Q: A lone tryptophan, on a helix beside a patch of strands and loops, marks this site on a bacterial gamma-butyrobetaine hydroxylase-like N-terminal domain-containing protein. The binder is a nanobody, and each chain is numbered sequentially.

Target: MAGLNPQTPVPTELKLHRKSGVLSVTFNDGKAFNFPCEFLRVYSPSAEVRGHEPGQEILQTGKKNVTITHIEPIGRYAVRLDFSDGHNTGLYSWDLLYDYGLNQETMWQDYLQRLQAASGSRETG

Starting nanobody: EVQLLESGGGEVQPGGSLRLSCAASGSTYTNDQSSWYRQAPGKQREWVSTIDRYGTIWYAESVKGRFTISRDNAKNTLYLQMSSLRAEDTAVYYCARFGMRDGGDIINRWYWGQGTLVTVKP

Computed backbone of the complex, before any changes:
């Protein structure tokens, strides 16, 4: 079976644009999404970001310049993304990447709102 | 570029055995994650088995104990040893490889072979 759900679109290509810090993911249904590395980092599915239970998400700050340094296939339906800040514990399934692609703008605005409410910053130090 | 060519398909009686091969050519790493898929007439392509770059192996439940995936890195060739074949194993078998290229930008792409037909007579 492809992905976590038999109906989940599967990627045909992942391309990391190193200079712009954008991961482009093309799916077999013709959709393509462009993810800033920062977006994927602050929304990493890792327990370090999501916590161990719903509602325990940890606001990520200082990640504006984080890039992806390596993409490692894990099983048949996910990749591990290794980030320049050492974070490498997030497994991005195909269905998660597709969902993130569909909801990217809303999620980004939610992140910015949470960052502002916590007086946090995207800048390091 | 990367090209994958399957061979070894044919007709076999129930309970028989076949060995499929998938030779890779072009620029790729010999230890890229490699998989077998199959597609029976009128059905969606289904996953059969995977071997990752570290040698870890997975099988679909429908073939576990009957099929063995392996590879020969020196020949850049992936194998599927099929035994105890059943009518429901009749399908076109495809190999796939998740290839990585790093030429400034990192590109990970799925490469697919053209397929080889396995027919298990009723």
């Amino acid at each position: 079976m492809a992905g976590l759900n038999p109906q989940t679109p599967v990627p045909t290509e992942l391309k990391l644009h190193r200079k712009s810090g954008v991961l482009s993911v093309t799916f077999n249904d013709g959709k393509a999404f462009n993810f800033p590395c920062e977006f994927l980092r602050v929304y990493s599915p890792s327990a370090e970001v999501r916590g161990h239970e719903p509602g325990q998400e940890i606001l990520q700050t200082g990640k504006k310049n984080v890039t992806i340094t390596h993409i490692e296939p894990i099983g048949r339906y996910a990749v591990r993304l290794d980030f320049s800040d050492g974070h490498n514990t997030g497994l991005y399934s195909w269905d998660l990447l597709y969902d993130y692609g569909l909801n990217q703008e809303t999620m980004w605005q939610d992140y910015l709102q949470r960052l502002q409410a916590a007086s946090g910053s995207r800048e390091t130090g | 570029e990367v090209q994958l060519l399957e061979s070894g398909g044919g007709e076999v009686q129930p309970g028989g055995s076949l060995r499929l091969s998938c030779a890779a050519s072009g620029s790729t790493y010999t230890n890229d994650q490699s998989s077998w898929y199959r597609q029976a007439p009128g059905k969606q392509r289904e996953w059969v088995s995977t071997i990752d770059r570290y040698g870890t192996i997975w099988y679909a439940e429908s073939v576990k104990g009957r099929f063995t995936i392996s590879r020969d890195n020196a020949k850049n060739t992936l194998y599927l040893q099929m035994s105890s074949l059943r009518a429901e194993d009749t399908a076109v078998y495809y190999c796939a490889r998740f290839g990585m290229r790093d030429g400034g930008d990192i590109i990970n792409r799925w490469y697919w072979g053209q397929g080889t037909l396995v027919t298990v007579k009723p």

What kind of evidence is there for its variants?

A: All the structures and outcomes are computed predictions, and none has been checked by experiment.

Q: What does N108L do in the binder's CDR3?

A: Predicted affinity rises sharply, making this the current lead. The starting design has no reliable pose, whereas L108 pairs its backbone with target L14 and rests against L14 and I71. Leucine probably suits this nonpolar surface better than a polar amide does.

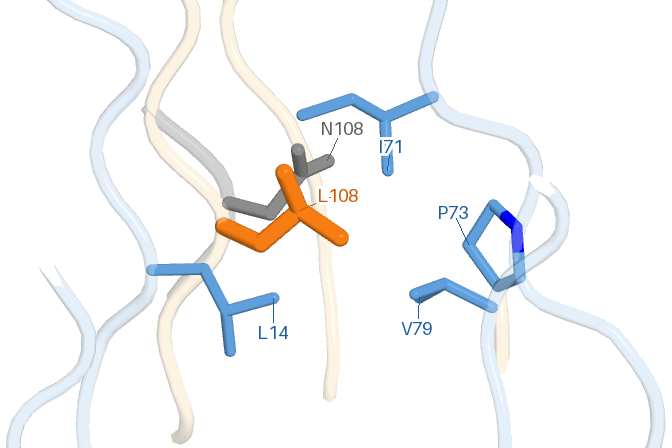
N108L, with the old side chain in gray, the new one in orange, and target L14, I71, P73 and V79 in blue. Only one of the repeated predictions is pictured each time, with dashes for its possible hydrogen bonds; the text goes by what most predictions agree on, which may be fewer bonds.

Q: And W110V, further along that loop?

A: Predicted affinity holds steady, so W110 stays. Valine keeps the backbone hydrogen bond to target T12 and the packing against P11 and T12, but cannot reach L14 or W94. Binder F98 meets target W94 instead, which may compensate.

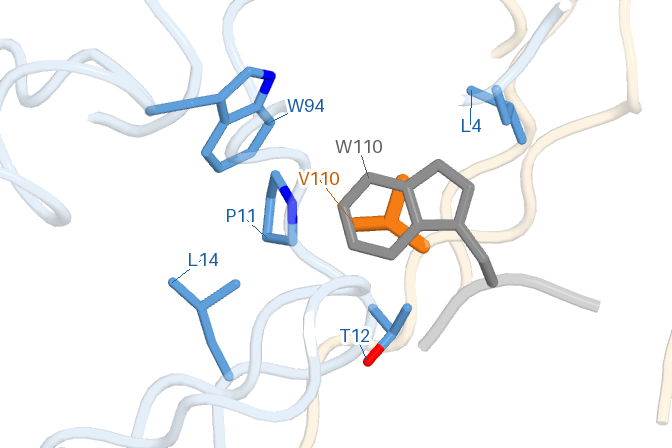
W110V beside target P11, T12, L14 and W94.

Q: How does L108I compare?

A: It makes little difference to predicted affinity, and leucine remains. Isoleucine preserves the backbone pairing with target L14 and the contact with I71, though it stops packing against L14. Either branching pattern seems acceptable in a nonpolar side chain of this size.

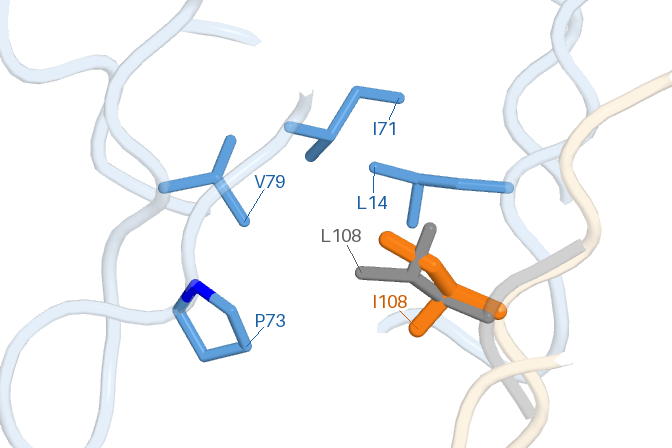
L108I among target L14, I71, P73 and V79.

Q: What about T50S in CDR2?

A: Predicted affinity is essentially unchanged, and the swap is left out. Threonine and serine both only graze target R76, so the missing methyl group probably has little to do here.

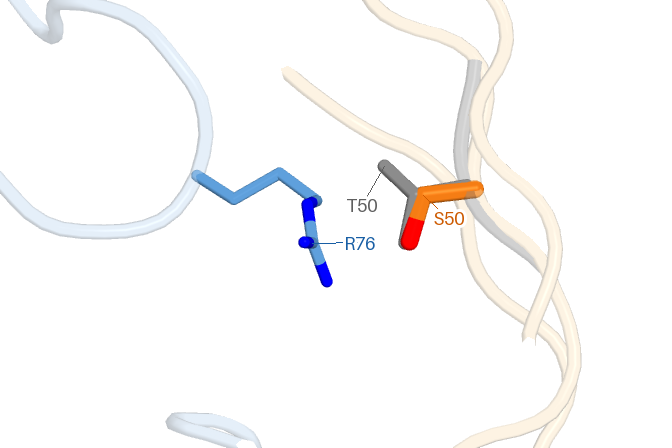
T50S near target R76.

Q: Back in CDR3, what comes of I106Y?

A: A steep fall in predicted affinity. I106 pairs its backbone with target L16 and lies against L16 and R18, but with tyrosine there is no dependable pose to inspect. The ring may be too bulky for that pairing, though no contacts are available to confirm it.

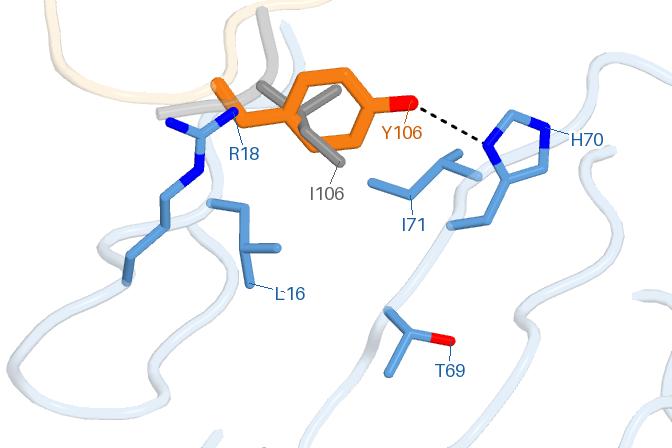
I106Y with target L16, R18, H70 and I71.

Q: How does R53K+D105K fare, spanning CDR2 and CDR3?

A: Predicted affinity falls, and neither swap is kept. K53 maintains the salt bridge that R53 makes to target E72. D105 sits against target K15 and L16 and hydrogen-bonds to the backbone of R18, while K105 finds no lasting partner. That points to position 105, although the swaps are not separated.

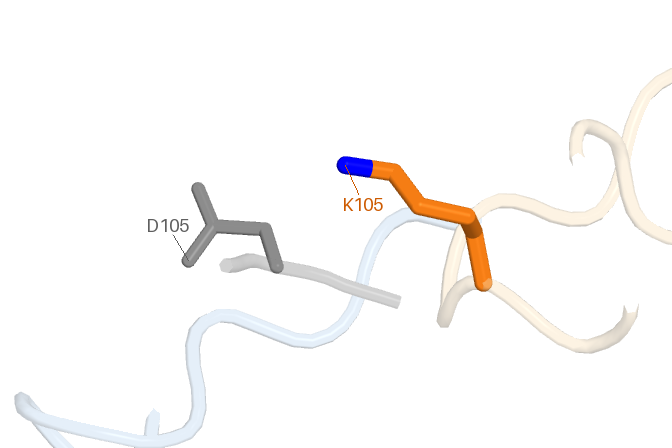
D105K, with the old binder laid onto the new pose and no target residue near enough to draw.

Q: What happens with D102S in CDR3?

A: Predicted affinity stays level, so the current lead keeps D102. Serine gives up the salt bridge to target R18, but the backbone of binder G104 gains a hydrogen bond to that arginine, possibly offsetting the loss.

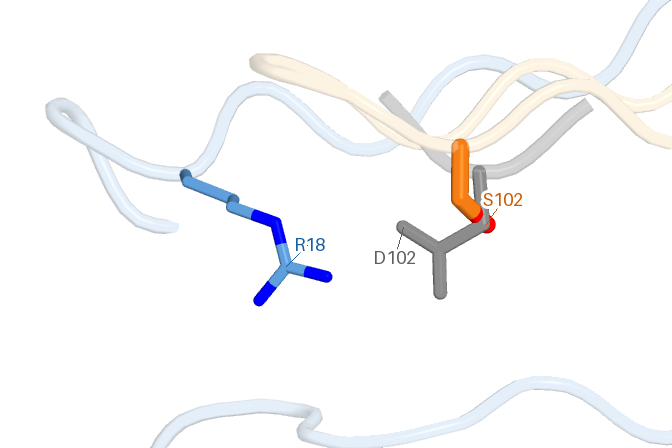
D102S next to target R18.

Q: And nearby G104W?

A: There is no appreciable shift in predicted affinity, and the swap is set aside. Glycine just brushes target R18, while W104 hydrogen-bonds to it through the backbone. The large ring itself appears to add nothing.

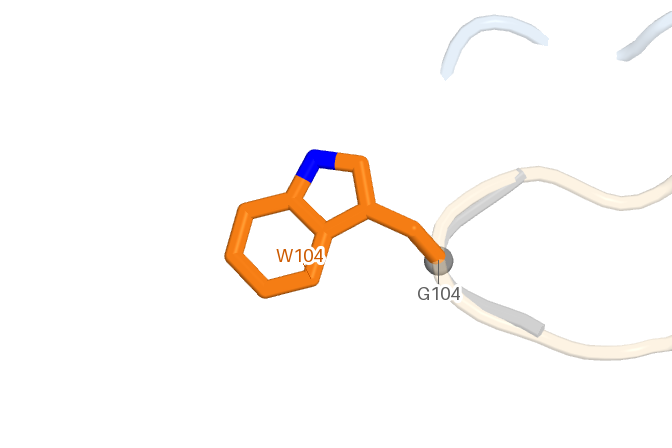
G104W, with no target residue close enough to show.

Q: What does W58E+G104D give?

A: Predicted affinity rises, and both swaps enter the current lead. In CDR2, W58 leans on target G75, whereas E58 forms a salt bridge with R76. In CDR3, the backbones of D104 and G103 now hydrogen-bond to target R18. Acidic residues plausibly suit these arginine-bearing loops, but this variant cannot divide the credit.

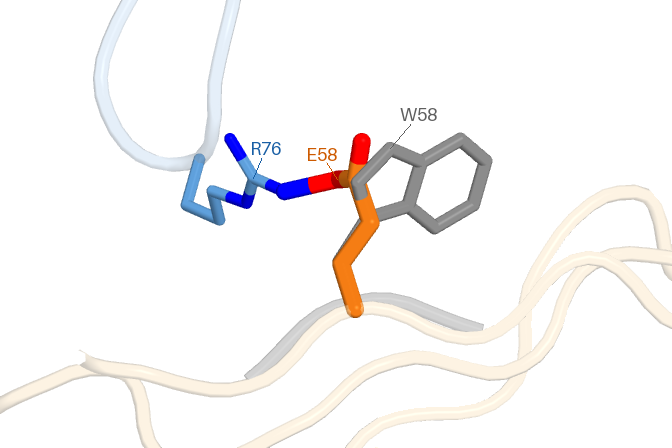
W58E near target R76, with the old binder laid onto the new pose.

Q: How about D105L in CDR3?

A: It lowers predicted affinity, so D105 stays. Leucine touches target K15 and H17 but loses aspartate's hydrogen bond to the R18 backbone, and binder D104 also lets go of R18. Since the K105 variant lacks the bond from 105 too, a hydrogen-bond acceptor seems important here.

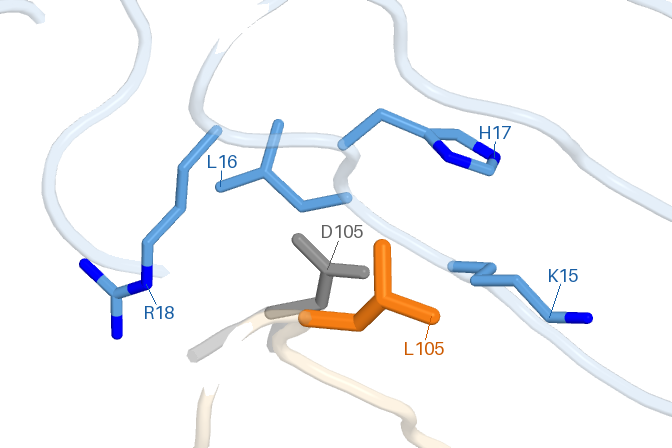
D105L alongside target K15, L16, H17 and R18.

Q: In CDR1, what is the effect of D32L?

A: A rise in predicted affinity, and L32 is carried forward. Aspartate has no persistent target contact, while leucine settles against P73, whose ring offers a nonpolar surface. Binder R53 also regains its salt bridge to target E72, which may contribute.

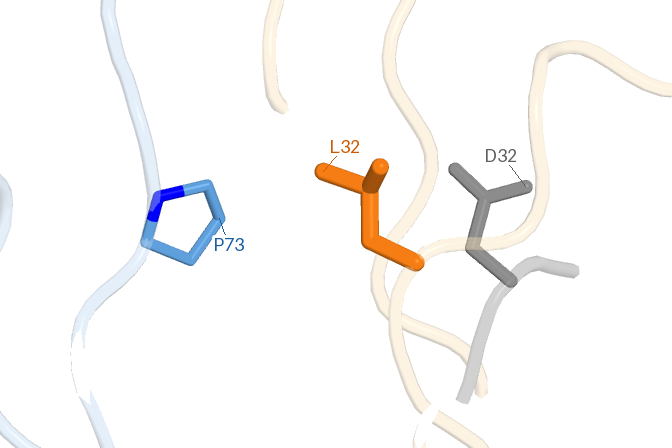
D32L beside target P73.

Q: What about L32F+W110L?

A: Predicted affinity falls, leaving the current lead as it is. F32 extends from target P73 to H70 and E72, but L110 keeps only the backbone bond to T12, losing tryptophan's packing against P11, T12, L14 and W94. The tolerated V110 still covers P11 and T12, so losing those may matter, though F32 could also be responsible.

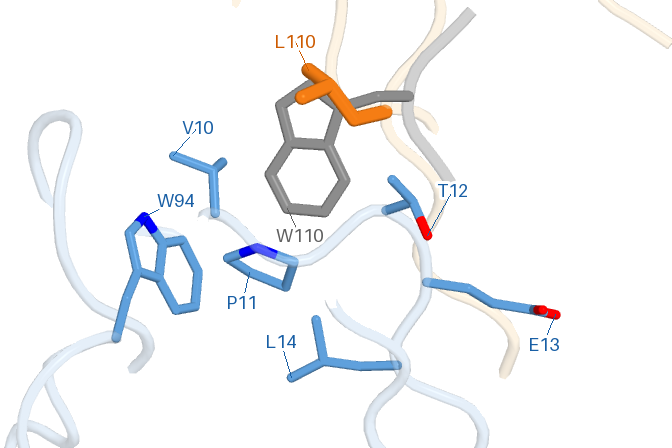
W110L with target P11, T12, E13, L14 and W94.

Q: And F98L+I106M, both in CDR3?

A: With this pair predicted affinity rises, and it becomes the current lead. L98 touches target P73 as F98 does. M106 keeps the backbone pairing and packing with target L16, while its flexible side chain trades R18 for H70 and I71. Binder L108 adds contact with target P73, and W110 with E13. The overall nonpolar fit may be better, but neither swap is isolated.

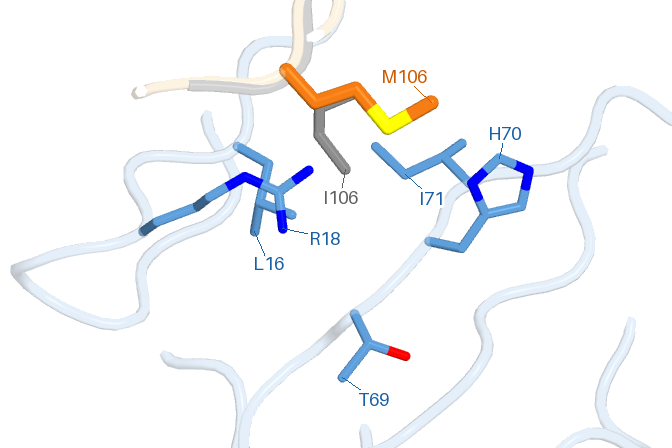
I106M among target L16, R18, H70 and I71.

Q: Where does T56I+M106I land?

A: About level in predicted affinity, so neither is adopted. Position 56 in CDR2 makes no stable target contact either way. I106 holds target L16 and I71 and exchanges H70 for R18. Methionine and isoleucine look interchangeable, hinting that F98L matters in the previous gain, though T56I clouds the comparison.

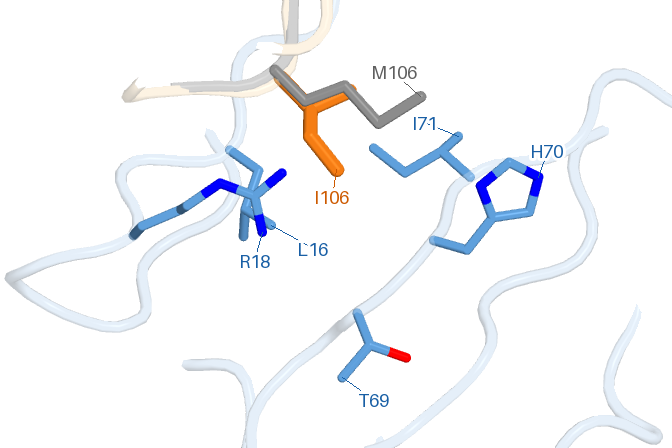
M106I among target L16, R18, H70 and I71.

Q: What follows from reversing charges in CDR3 with D102K+R109D?

A: Predicted affinity falls, and the original charges stay. The salt bridges from D102 to target R18 and from R109 to target E13 both disappear. K102 only skims R18, and D109 puts a negative charge beside E13. Because D102S is tolerated, the cost probably comes from position 109 or from like charges repelling.

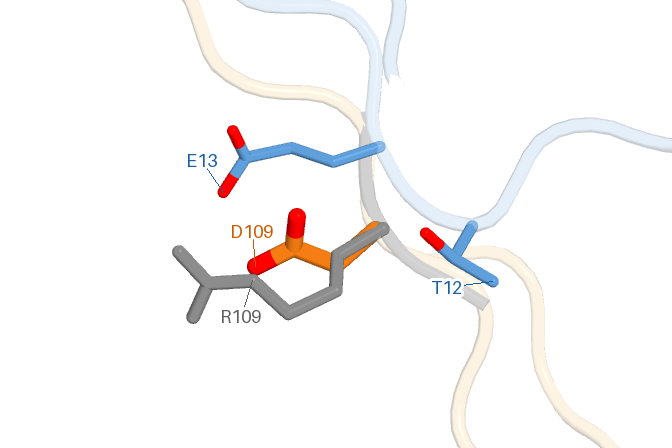
R109D near target T12 and E13.

Q: And the reversal D104K?

A: Predicted affinity hardly moves, and D104 remains. The backbone hydrogen bond to target R18 fades to a glancing contact. Position 104 appears indifferent to charge, which suggests that W58E supplies most of the gain in their shared variant.

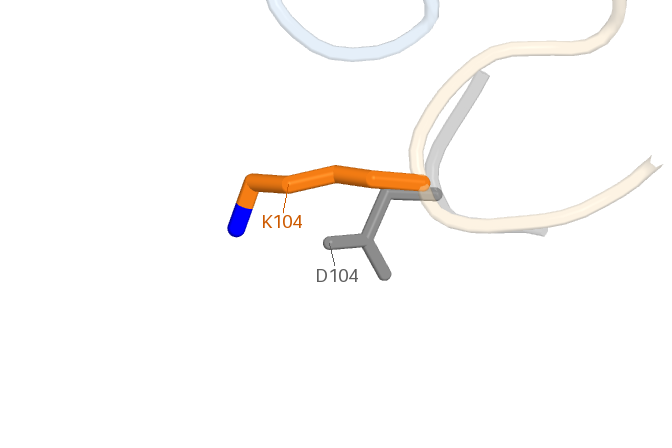
D104K, with no target residue within drawing range.

Q: What does L108Y do?

A: It brings predicted affinity down. Tyrosine retains the backbone pairing with target L14 and the packing against I71 and P73, and adds a hydrogen bond to the I71 backbone. However, binder L32 loses target P73 and M106 loses H70, so the larger ring may displace its neighbours.

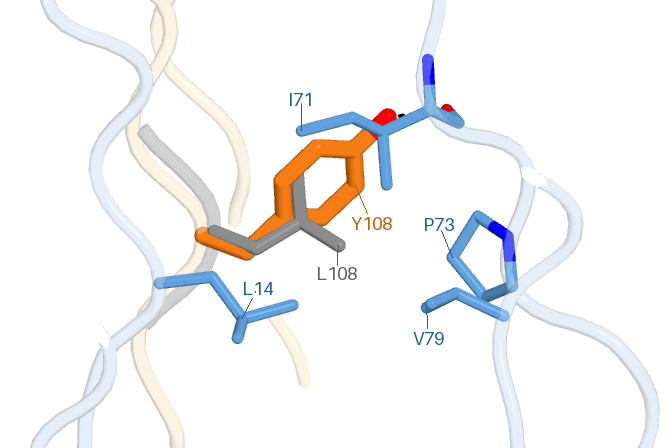
L108Y with target L14, I71, P73 and V79.

Q: And L108G?

A: Predicted affinity falls. The backbone still pairs with target L14, but glycine has no side chain to cover I71 and P73, and binder M106 slips off H70. Backbone pairing apparently provides only part of this position's value.

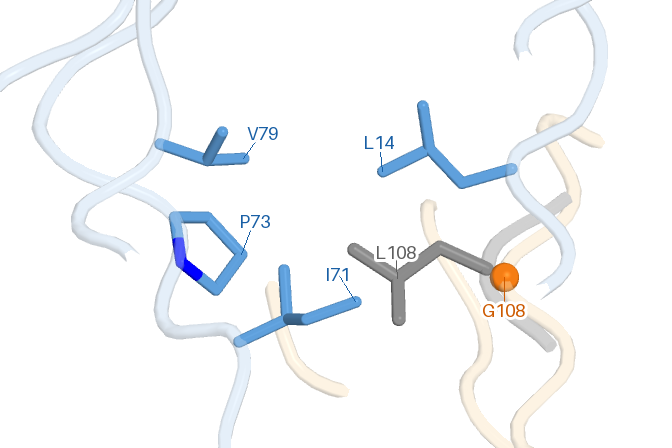
L108G with target L14, I71, P73 and V79.

Q: Which design ranks highest overall?

A: The one carrying D32L+W58E+F98L+G104D+I106M+N108L. Its predicted affinity is far above that of the start, and its interface is modelled with confidence.

Its sequence: EVQLLESGGGEVQPGGSLRLSCAASGSTYTNLQSSWYRQAPGKQREWVSTIDRYGTIEYAESVKGRFTISRDNAKNTLYLQMSSLRAEDTAVYYCARLGMRDGDDMILRWYWGQGTLVTVKP

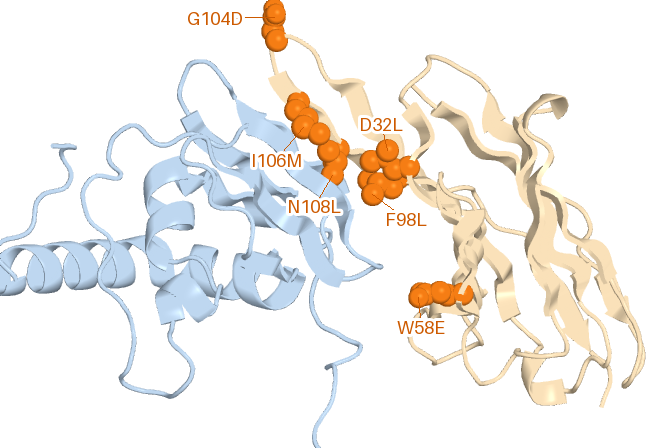
The whole final complex, with the target in pale blue, the binder in pale orange and side chains that differ from the start as orange spheres.

Q: So what does this target want from a binder?

A: The predictions favor a CDR3 that runs along the target's strand, with the backbones of binder 106, 108 and 110 pairing with L16, L14 and T12. Position 108 does best with a medium nonpolar side chain, leucine or isoleucine, against target I71. Position 106 takes methionine or isoleucine. At 110, tryptophan spans target P11 to W94, though valine does about as well. Binder L32 and L98 add nonpolar cover over target P73.

Around that core, they favor complementary charges: binder E58 facing R76, R53 facing E72, R109 facing E13, and D105 meeting K15 while accepting a hydrogen bond from the R18 backbone. Binder positions 50, 56 and 104 appear permissive, and 102 accepts serine.

They argue against tyrosine at 106 or 108, glycine or asparagine at 108, and replacing D105 with leucine or, probably, lysine. The combinations L32F+W110L and D102K+R109D also lower predicted affinity, the latter setting like charges against target R18 and E13.